The target is a bacterial protein containing a response regulatory domain, and the sequence used here may be only one domain of it.

Target sequence: MARILVIDDDIQICEMLSQMLQKEGFEVAYAENGIKAGRIYRAIFVDLVITDIIMPDKEGLETIVELRRDFPDIKIIAISGGGRVGPEPYLKMAKSMGAMFTFVKPIDRGELVDAIHKALGSEKK

The site combines a strand surface (Arg3 and Glu27 to Ala31), the loop residue Glu32, and helical residues at Glu15 to Gln22 and Lys36 to Ile44. The binder is a nanobody, numbered sequentially along its chain rather than by an antibody convention.

Starting design: QVQLVESGGGSVQAGGSLRLSCAASGSTFSSYTKAWFRQAPGKGREGVAVISRSAYYADAVKGRFTISQDNAKNTLYLQMNSLKPEDTAMYYCAALDAYVNSEDGLNPRLYQYWGQGTQVTVSS

Co-folded model of the target and the binder:
């Protein structure tokens, strides 16, 4: 059973994603920032991270970059609520974090689940 | 920051019951992942029970121990029934400001806040 870590400072988003992904058969943890998320990742070996690109705490993004350095095979899906400046800065940030897929909120369940399976190598063949 | 204080430990004969309490102060911990751990002399700290949306238990205590919480009192509980000498240990309350709703919550490395412990001794 794959383990997913959700990182988003909006607890309602974390709860929604957790319930949705658990219904799909995943085990889910979540944290409000990258520092707390890093603690979880190092303790329980997460198969995939779903993270908000735009977080108020820049230290959280640095923690994700550090996890990428320490765990080169880490799998990341990035999500974005947009912002004042549109999606282009968020795409650049997602590339620097090493995200495999990106999504704009609100998130389509089917598309997210499909991306998770592709990231984990569990796609239809 | 949250501070955790355990109480309710003591000595009991095998087959007896105890109820442990963990009072939190400094902030509410109703949304935290919360757990009980135990450590026997010369052994590592092991997970006993964890609660978030659901409760999860170590195999050794399933059916005998019940974790619960009272959010109005900011308190975590462990009801321990049918106690065995093997349950003798220092029991610790722990909390994590994140959500883990699985047996993975029994991993002590996850937890950021810890109590000082309360001793449980079960004589044969």
């Amino acid at each position: 059973m794959a383990r997913i870590l959700v990182i988003d400072d909006d607890i309602q988003i974390c709860e929604m994603l957790s319930q949705m992904l658990q219904k799909e058969g995943f085990e889910v943890a979540y944290a409000e920032n990258g520092i707390k998320a890093g603690r979880i990742y190092r303790a329980i070996f997460v198969d995939l991270v779903i993270t908000d690109i735009i977080m108020p705490d820049k230290e959280g993004l640095e923690t994700i970059v550090e996890l990428r350095r320490d765990f080169p095979d880490i799998k990341i899906i990035a999500i974005s609520g947009g912002g004042r400046v549109g999606p282009e800065p968020y795409l650049k940030m997602a590339k620097s974090m090493g995200a495999m897929f990106t999504f704009v909120k609100p998130i389509d369940r089917g598309e997210l689940v499909d991306a998770i399976h592709k990231a984990l190598g569990s796609e239809k063949k | 920051q949250v501070q955790l204080v355990e109480s309710g430990g003591g000595s009991v004969q095998a087959g007896g019951s105890l109820r442990l309490s963990c009072a939190a102060s400094g902030s509410t911990f109703s949304s935290y992942t919360k757990a009980w751990f135990r450590q026997a002399p010369g052994k590592g700290r092991e997970g006993v029970a964890v609660i978030s949306r659901s409760a999860y238990y170590a195999d050794a205590v399933k059916g005998r121990f019940t974790i619960s919480q009272d959010n109005a009192k900011n308190t975590l509980y462990l009801q321990m029934n049918s106690l065995k000498p093997e349950d003798t240990a220092m029991y610790y309350c722990a909390a994590l400001d994140a959500y883990v709703n699985s047996e993975d919550g029994l991993n002590p490395r996850l937890y950021q806040y810890w109590g000082q412990g309360t001793q449980v001794t079960v004589s044969s």

The nanobody initially engages through Arg53 in CDR2 and through CDR3, which includes positions 97 to 112. All structures and effects on binding described here are computed, not measured. Each mutation is made in the working design, the best obtained up to that point, and compared with it.

The mutation p.Leu110Phe is predicted to reduce affinity greatly. Leu110 rests against the target's Ile40, Ala43 and Ile44, whereas the phenylalanine variant cannot be placed reliably. This small hydrophobic patch may accommodate a branched aliphatic side chain more readily than a rigid ring.

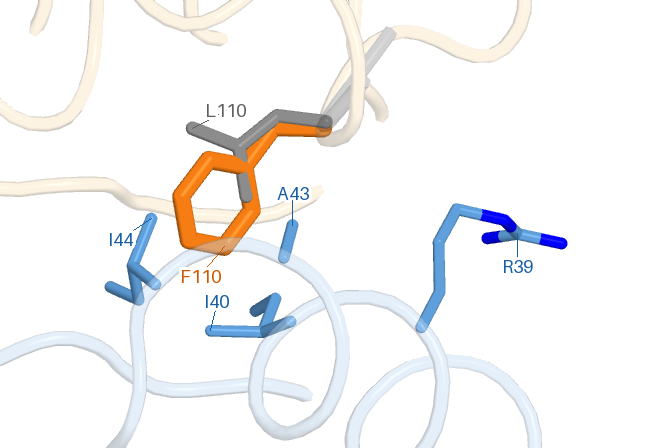
The p.Leu110Phe variant laid onto the earlier pose, with the old side chain gray, the new one orange, and target Arg39, Ile40, Ala43 and Ile44 blue. In every panel, a dashed line is a polar contact in that particular model; some don't hold up in repeat predictions, and the text doesn't count them.

Given p.Glu103Arg, the nanobody is predicted to bind better, and this becomes the working design. Glu103 has no stable contact, but arginine forms a salt bridge with target Glu27, so charge complementarity is a plausible cause. The binder's Tyr99 also gains packing with target Val28, and its Val100 with Ala29 and Ile40, while its Asp104 loses packing with Arg3.

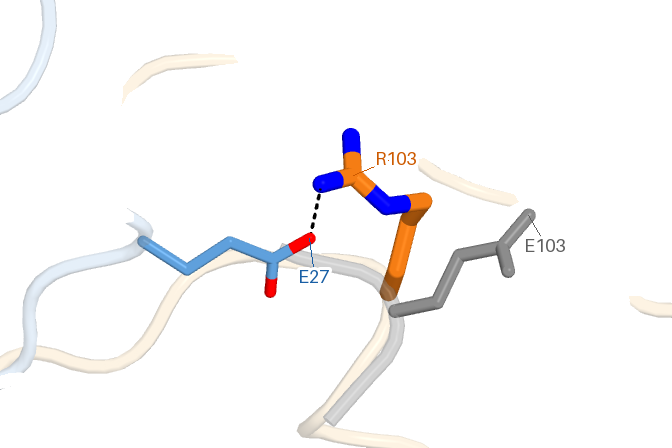
Position 103 in p.Glu103Arg, with target Glu27.

Modelled engagement intensifies with p.Ser102Pro, which is carried forward. Neither side chain holds a lasting contact at this stage, and the binder's Arg53 loses its salt bridge with target Glu15. The contacts do not explain the gain, although proline may stiffen CDR3 in a suitable shape.

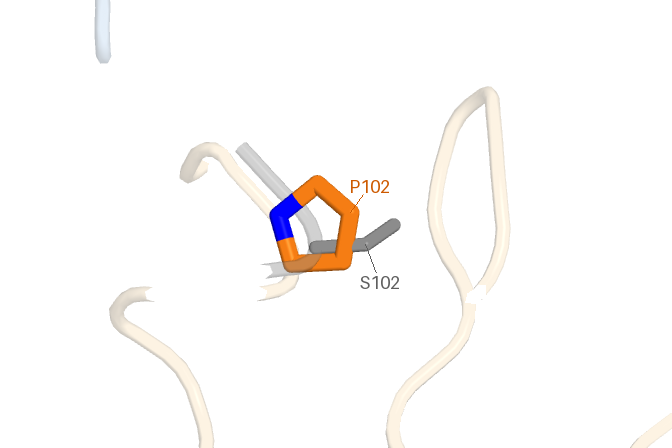
Position 102 in p.Ser102Pro, with no target residue near enough to draw.

Under p.Asn101Tyr, predicted affinity falls sharply. Asn101 only grazes the target's Glu27 and Val28, yet tyrosine leaves the complex without a dependable arrangement. There may be too little room for a large ring beside the strand.

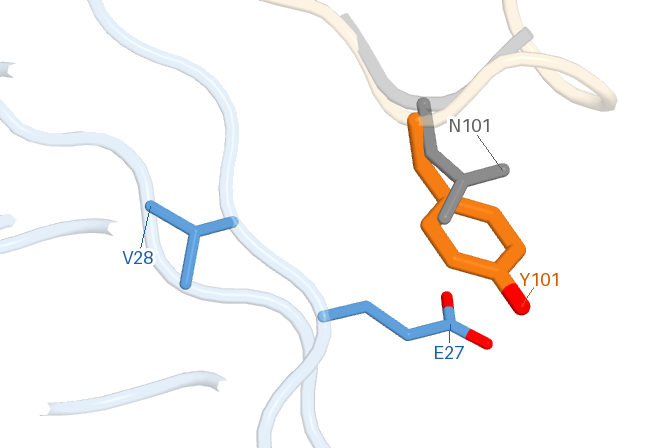
Position 101 in p.Asn101Tyr, with target Glu27 and Val28.

In CDR2, p.Arg53Leu is computed to destabilize the complex severely. Arg53 now hydrogen-bonds to the target's Ser18 and Gln22, while leucine makes no persistent contact. New packing by the binder's Tyr99, Asp104 and Leu110 does not compensate. A hydrophobic side chain may be poorly suited to this polar helix face.

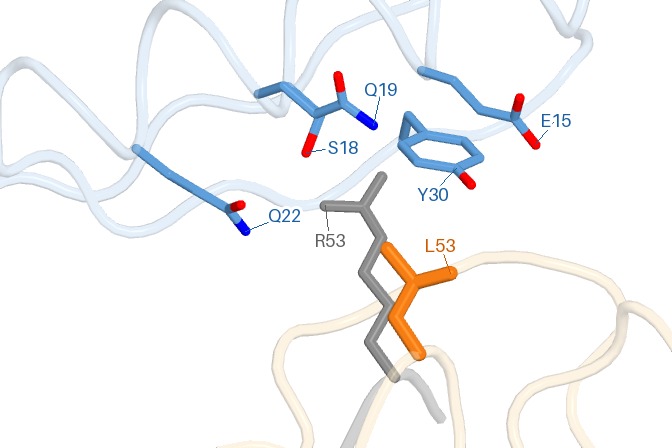
Position 53 in p.Arg53Leu, with target Glu15, Ser18, Gln19, Gln22 and Tyr30.

For p.Tyr111Asn, the prediction is much weaker binding. Tyr111 brushes target Arg39 and asparagine loses even that, although the binder's Leu110 gains packing with target Ile44. So small a contact change hardly accounts for the loss; the ring may instead support the conformation of CDR3.

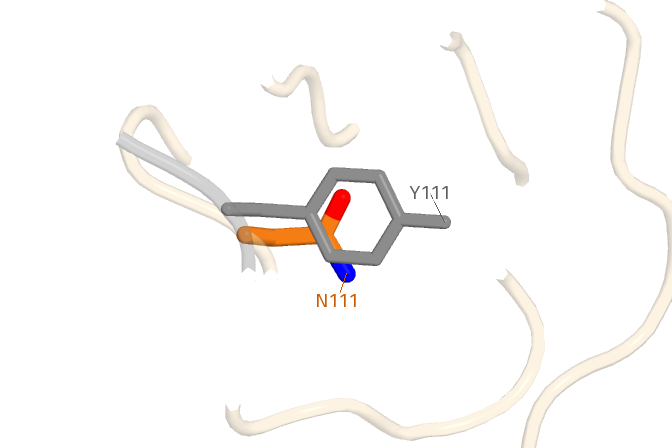
Position 111 in p.Tyr111Asn, with no target residue within drawing range.

Relative to the working design, p.Tyr99Thr is predicted to lower affinity greatly. Tyr99 lies against the target's Val28 and Tyr30 and forms a backbone-to-backbone hydrogen bond with Tyr30. With threonine, no reliable binding mode emerges. The short side chain probably cannot cover the same strand surface.

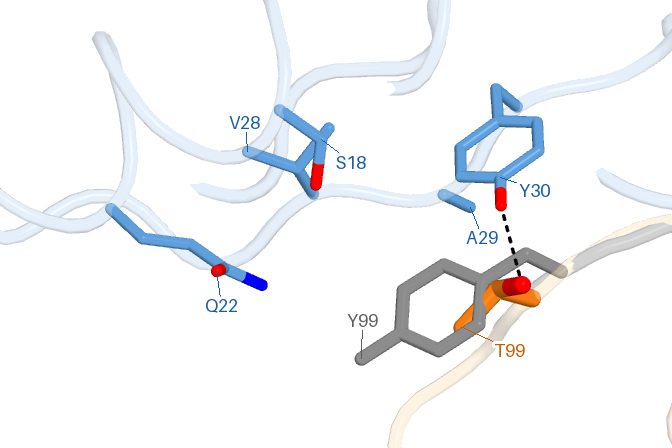
Position 99 in p.Tyr99Thr, with target Ser18, Gln22 and Val28 to Tyr30.

With p.Tyr99His, the nanobody is expected to bind far worse. Histidine preserves both the backbone bond and the packing with target Tyr30, but loses Val28. A smaller, more polar ring thus appears insufficient, even with the backbone pairing intact.

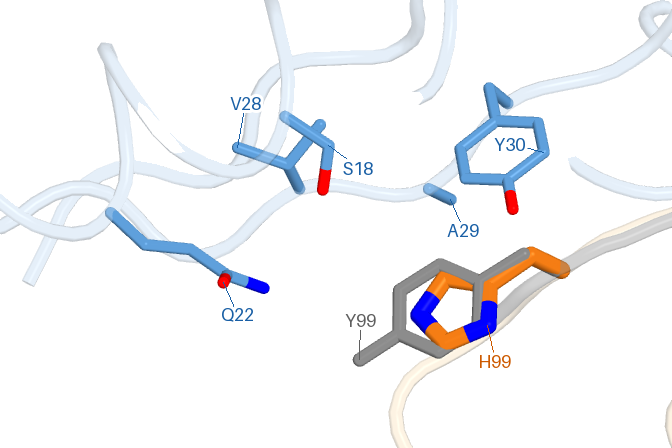
Position 99 in p.Tyr99His, with target Ser18, Gln22 and Val28 to Tyr30.

Computed engagement of the target by the p.Ala98Gly variant wanes dramatically. The methyl group of Ala98 sits against target Ala31, and the glycine variant has no well-defined placement. Glycine removes that packing and may also loosen the backbone next to the binder's Tyr99.

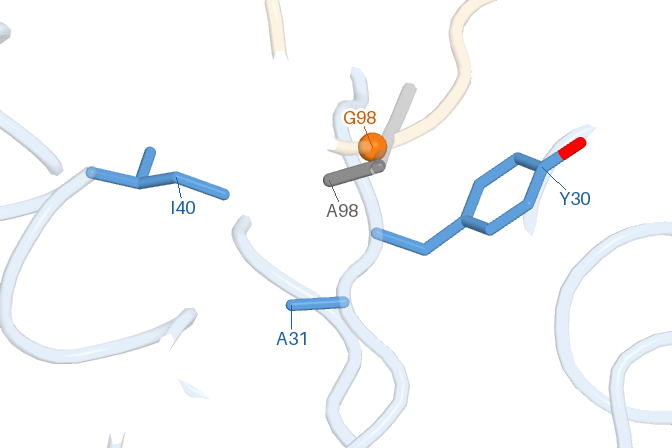
Position 98 in p.Ala98Gly, with target Tyr30, Ala31 and Ile40.

Under p.Asp97Arg, expected affinity drops steeply. Asp97 lies along target Lys36 and forms a salt bridge with it, despite the nearby negative charge of target Glu32. Arginine reverses this arrangement, pairing with Glu32 while approaching the positive Lys36. The exchange suggests that Lys36 is the more valuable partner, or that the longer side chain fits poorly.

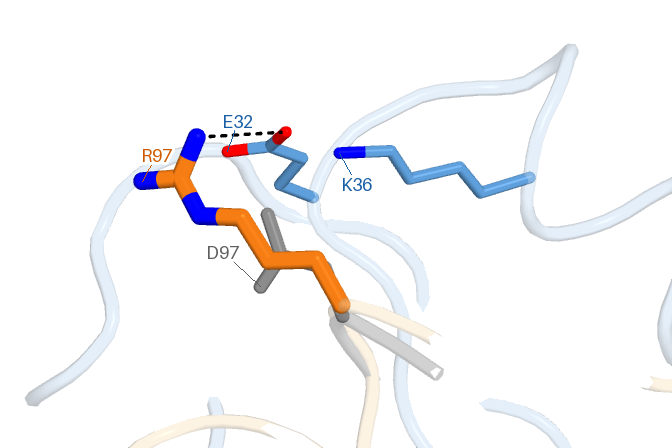
Position 97 in p.Asp97Arg, with target Glu32 and Lys36.

The mutation p.Tyr99Met strongly destabilizes the modelled complex. Like histidine, methionine keeps the backbone bond and packing with target Tyr30 but loses Val28. A new hydrogen bond from the binder's Arg53 to the Val28 backbone does not make up the difference. A flexible hydrophobic chain seems a poor substitute for tyrosine's broad ring.

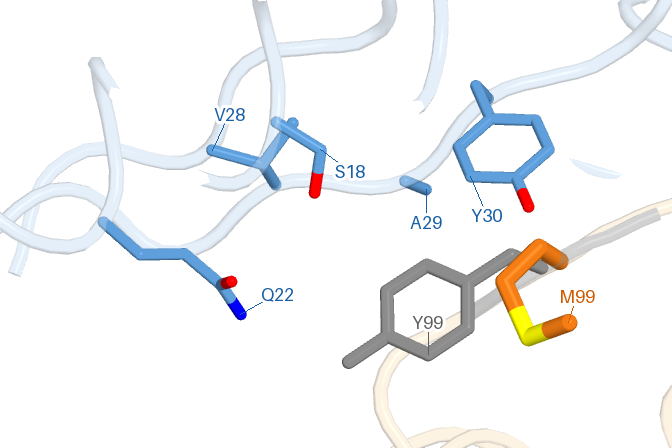
Position 99 in p.Tyr99Met, with target Ser18, Gln22 and Val28 to Tyr30.

For p.Asn107Ile, predicted binding is stronger, and the mutation joins the working design. Asn107 hydrogen-bonds to the backbone of target Ala43, whereas isoleucine only lightly meets Ala43 and Ile44. The binder's Arg109 now bonds to that backbone and rests against Ala43. The benefit may therefore come from this local rearrangement as much as from isoleucine itself.

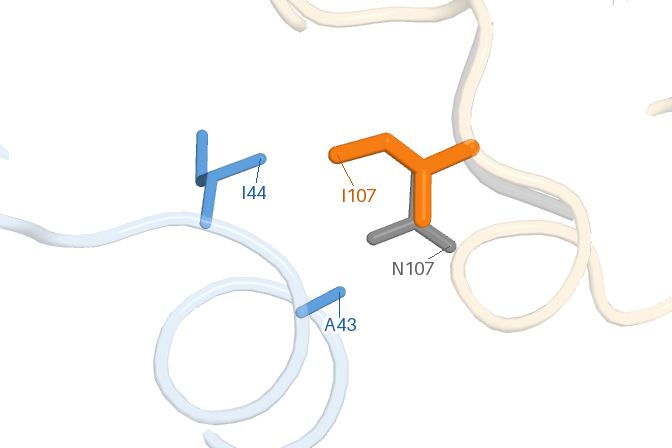
Position 107 in p.Asn107Ile, with target Ala43 and Ile44.

The mutation p.Ala98Glu is predicted to reduce affinity substantially. Glutamate retains alanine's contact with target Ala31, reaches Lys36 and Ile40, forms a salt bridge with Lys36 and hydrogen-bonds to the Glu32 backbone. The binder's Tyr99, Asp104 and Ile107 also gain packing, and its Asp97 no longer lies close to Glu32. However, the new carboxylate itself approaches the negative Glu32. Repulsion and the cost of confining a charge may outweigh the added contacts.

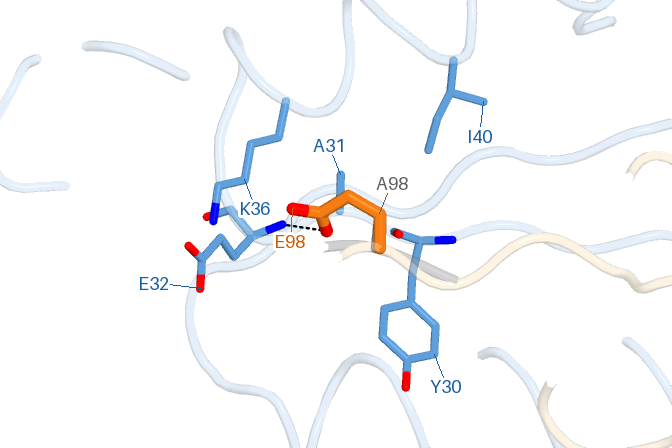
Position 98 in p.Ala98Glu, with target Tyr30, Ala31, Glu32, Lys36 and Ile40.

Given p.Arg103Phe, the nanobody is predicted to bind worse. The salt bridge with target Glu27 disappears, and phenylalanine merely skims target Arg3, against which the binder's Asp104 packs again. This supports the inference that position 103 benefits from positive charge rather than bulk alone.

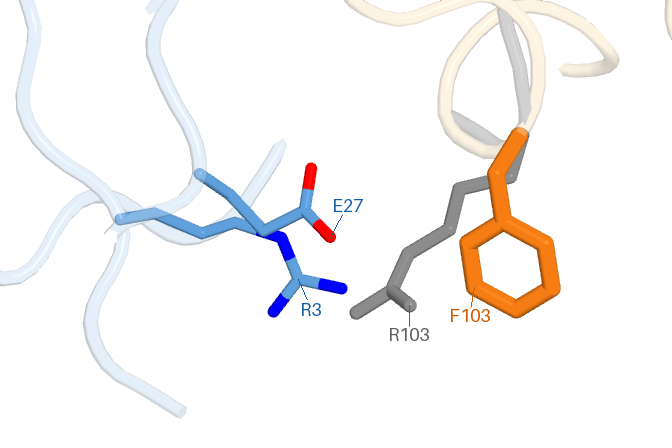
Position 103 in p.Arg103Phe, with target Arg3 and Glu27.

Predicted engagement increases with p.Gln112Glu, which is retained. Gln112 leans on target Arg39, while glutamate makes only glancing contact with Lys36 and Arg39. No salt bridge appears, but longer-range attraction to these positive residues could explain the gain.

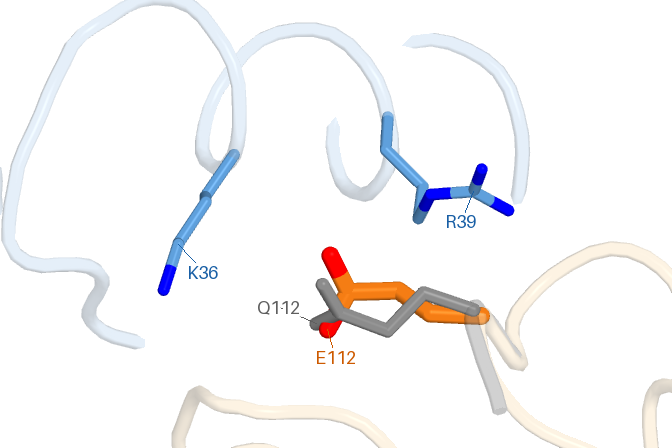
Position 112 in p.Gln112Glu, with target Lys36 and Arg39.

Under p.Tyr99Leu, computed affinity declines steeply. Leucine maintains the backbone bond and packing with target Tyr30 but gives up Val28. Hydrogen bonds from the binder's Arg53 to target Gln22, and from its Asn101 to target Glu27, are also lost. Together, the substitutions at position 99 suggest that tyrosine's size and shape matter beyond simple hydrophobicity.

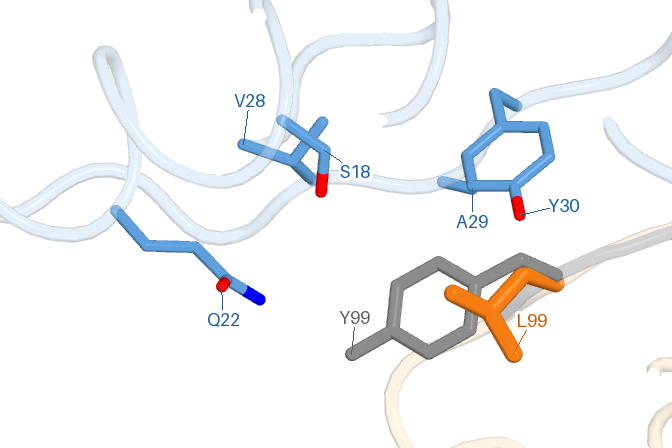
Position 99 in p.Tyr99Leu, with target Ser18, Gln22 and Val28 to Tyr30.

The mutation p.Arg53Asn leaves the predicted stability of the complex about the same and is not adopted. Asparagine loses the hydrogen bonds to the target's Ser18 and Gln22, while the binder's Tyr99 gains packing with target Ala29. Those bonds therefore appear dispensable, and their loss alone cannot explain the leucine result. Polarity may matter more here than any particular contact.

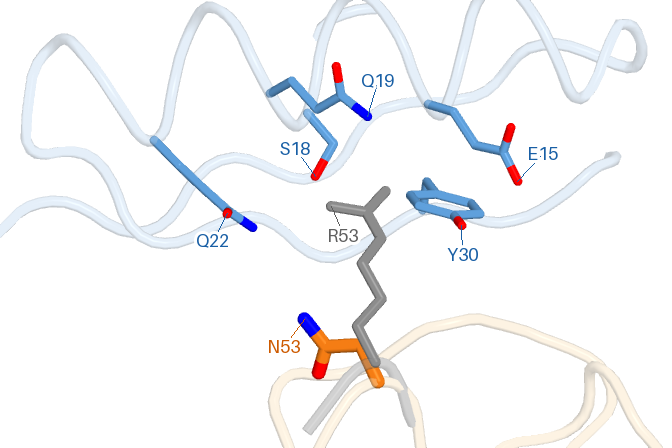
Position 53 in p.Arg53Asn, with target Glu15, Ser18, Gln19, Gln22 and Tyr30.

The best design overall is p.Glu103Arg + p.Ser102Pro + p.Asn107Ile + p.Gln112Glu. It is predicted to bind far better than the starting nanobody, and its interface is modelled with confidence.

Final design: QVQLVESGGGSVQAGGSLRLSCAASGSTFSSYTKAWFRQAPGKGREGVAVISRSAYYADAVKGRFTISQDNAKNTLYLQMNSLKPEDTAMYYCAALDAYVNPRDGLIPRLYEYWGQGTQVTVSS

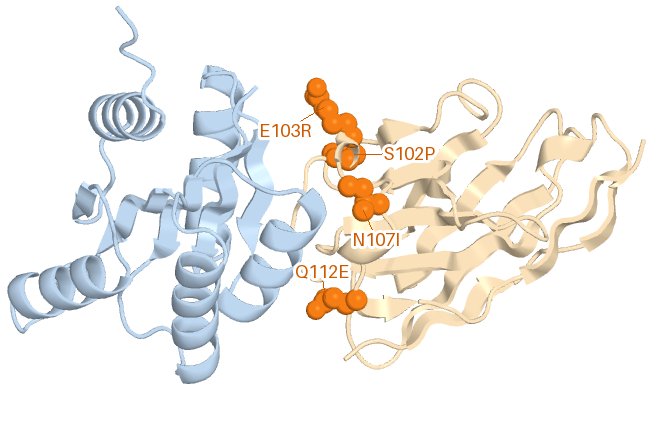
The final complex, with the target pale blue, the binder pale orange, and side chains that differ from the start as orange spheres.

The predictions favor a binder whose CDR3 follows the target's strand and covers the neighboring hydrophobic helix patch. Along the strand, they favor Ala98 against target Ala31, Tyr99 spanning target Val28 and Tyr30 with its backbone paired to Tyr30, and a compact Asn101 bonding to target Glu27. On the helix, the binder's Val100 meets Ile40, its Leu110 meets Ile40 and Ala43, its Arg109 bonds to the Ala43 backbone, and the backbone of its Tyr111 bonds to Arg39. Pro102 and Ile107 are preferred despite little direct contact.

Around this core, the predictions favor complementary charges: the binder's Asp97 for target Lys36, Arg103 for Glu27, Asp104 for Arg3, and Glu112 near Lys36 and Arg39. Binder position 53 appears to need a polar residue, with arginine and asparagine both tolerated. The changes the predictions disfavor are smaller side chains at binder positions 99 and 111, bulky rings at 101 and 110, glycine or glutamate at 98, arginine at 97, leucine at 53, and loss of the positive charge at 103.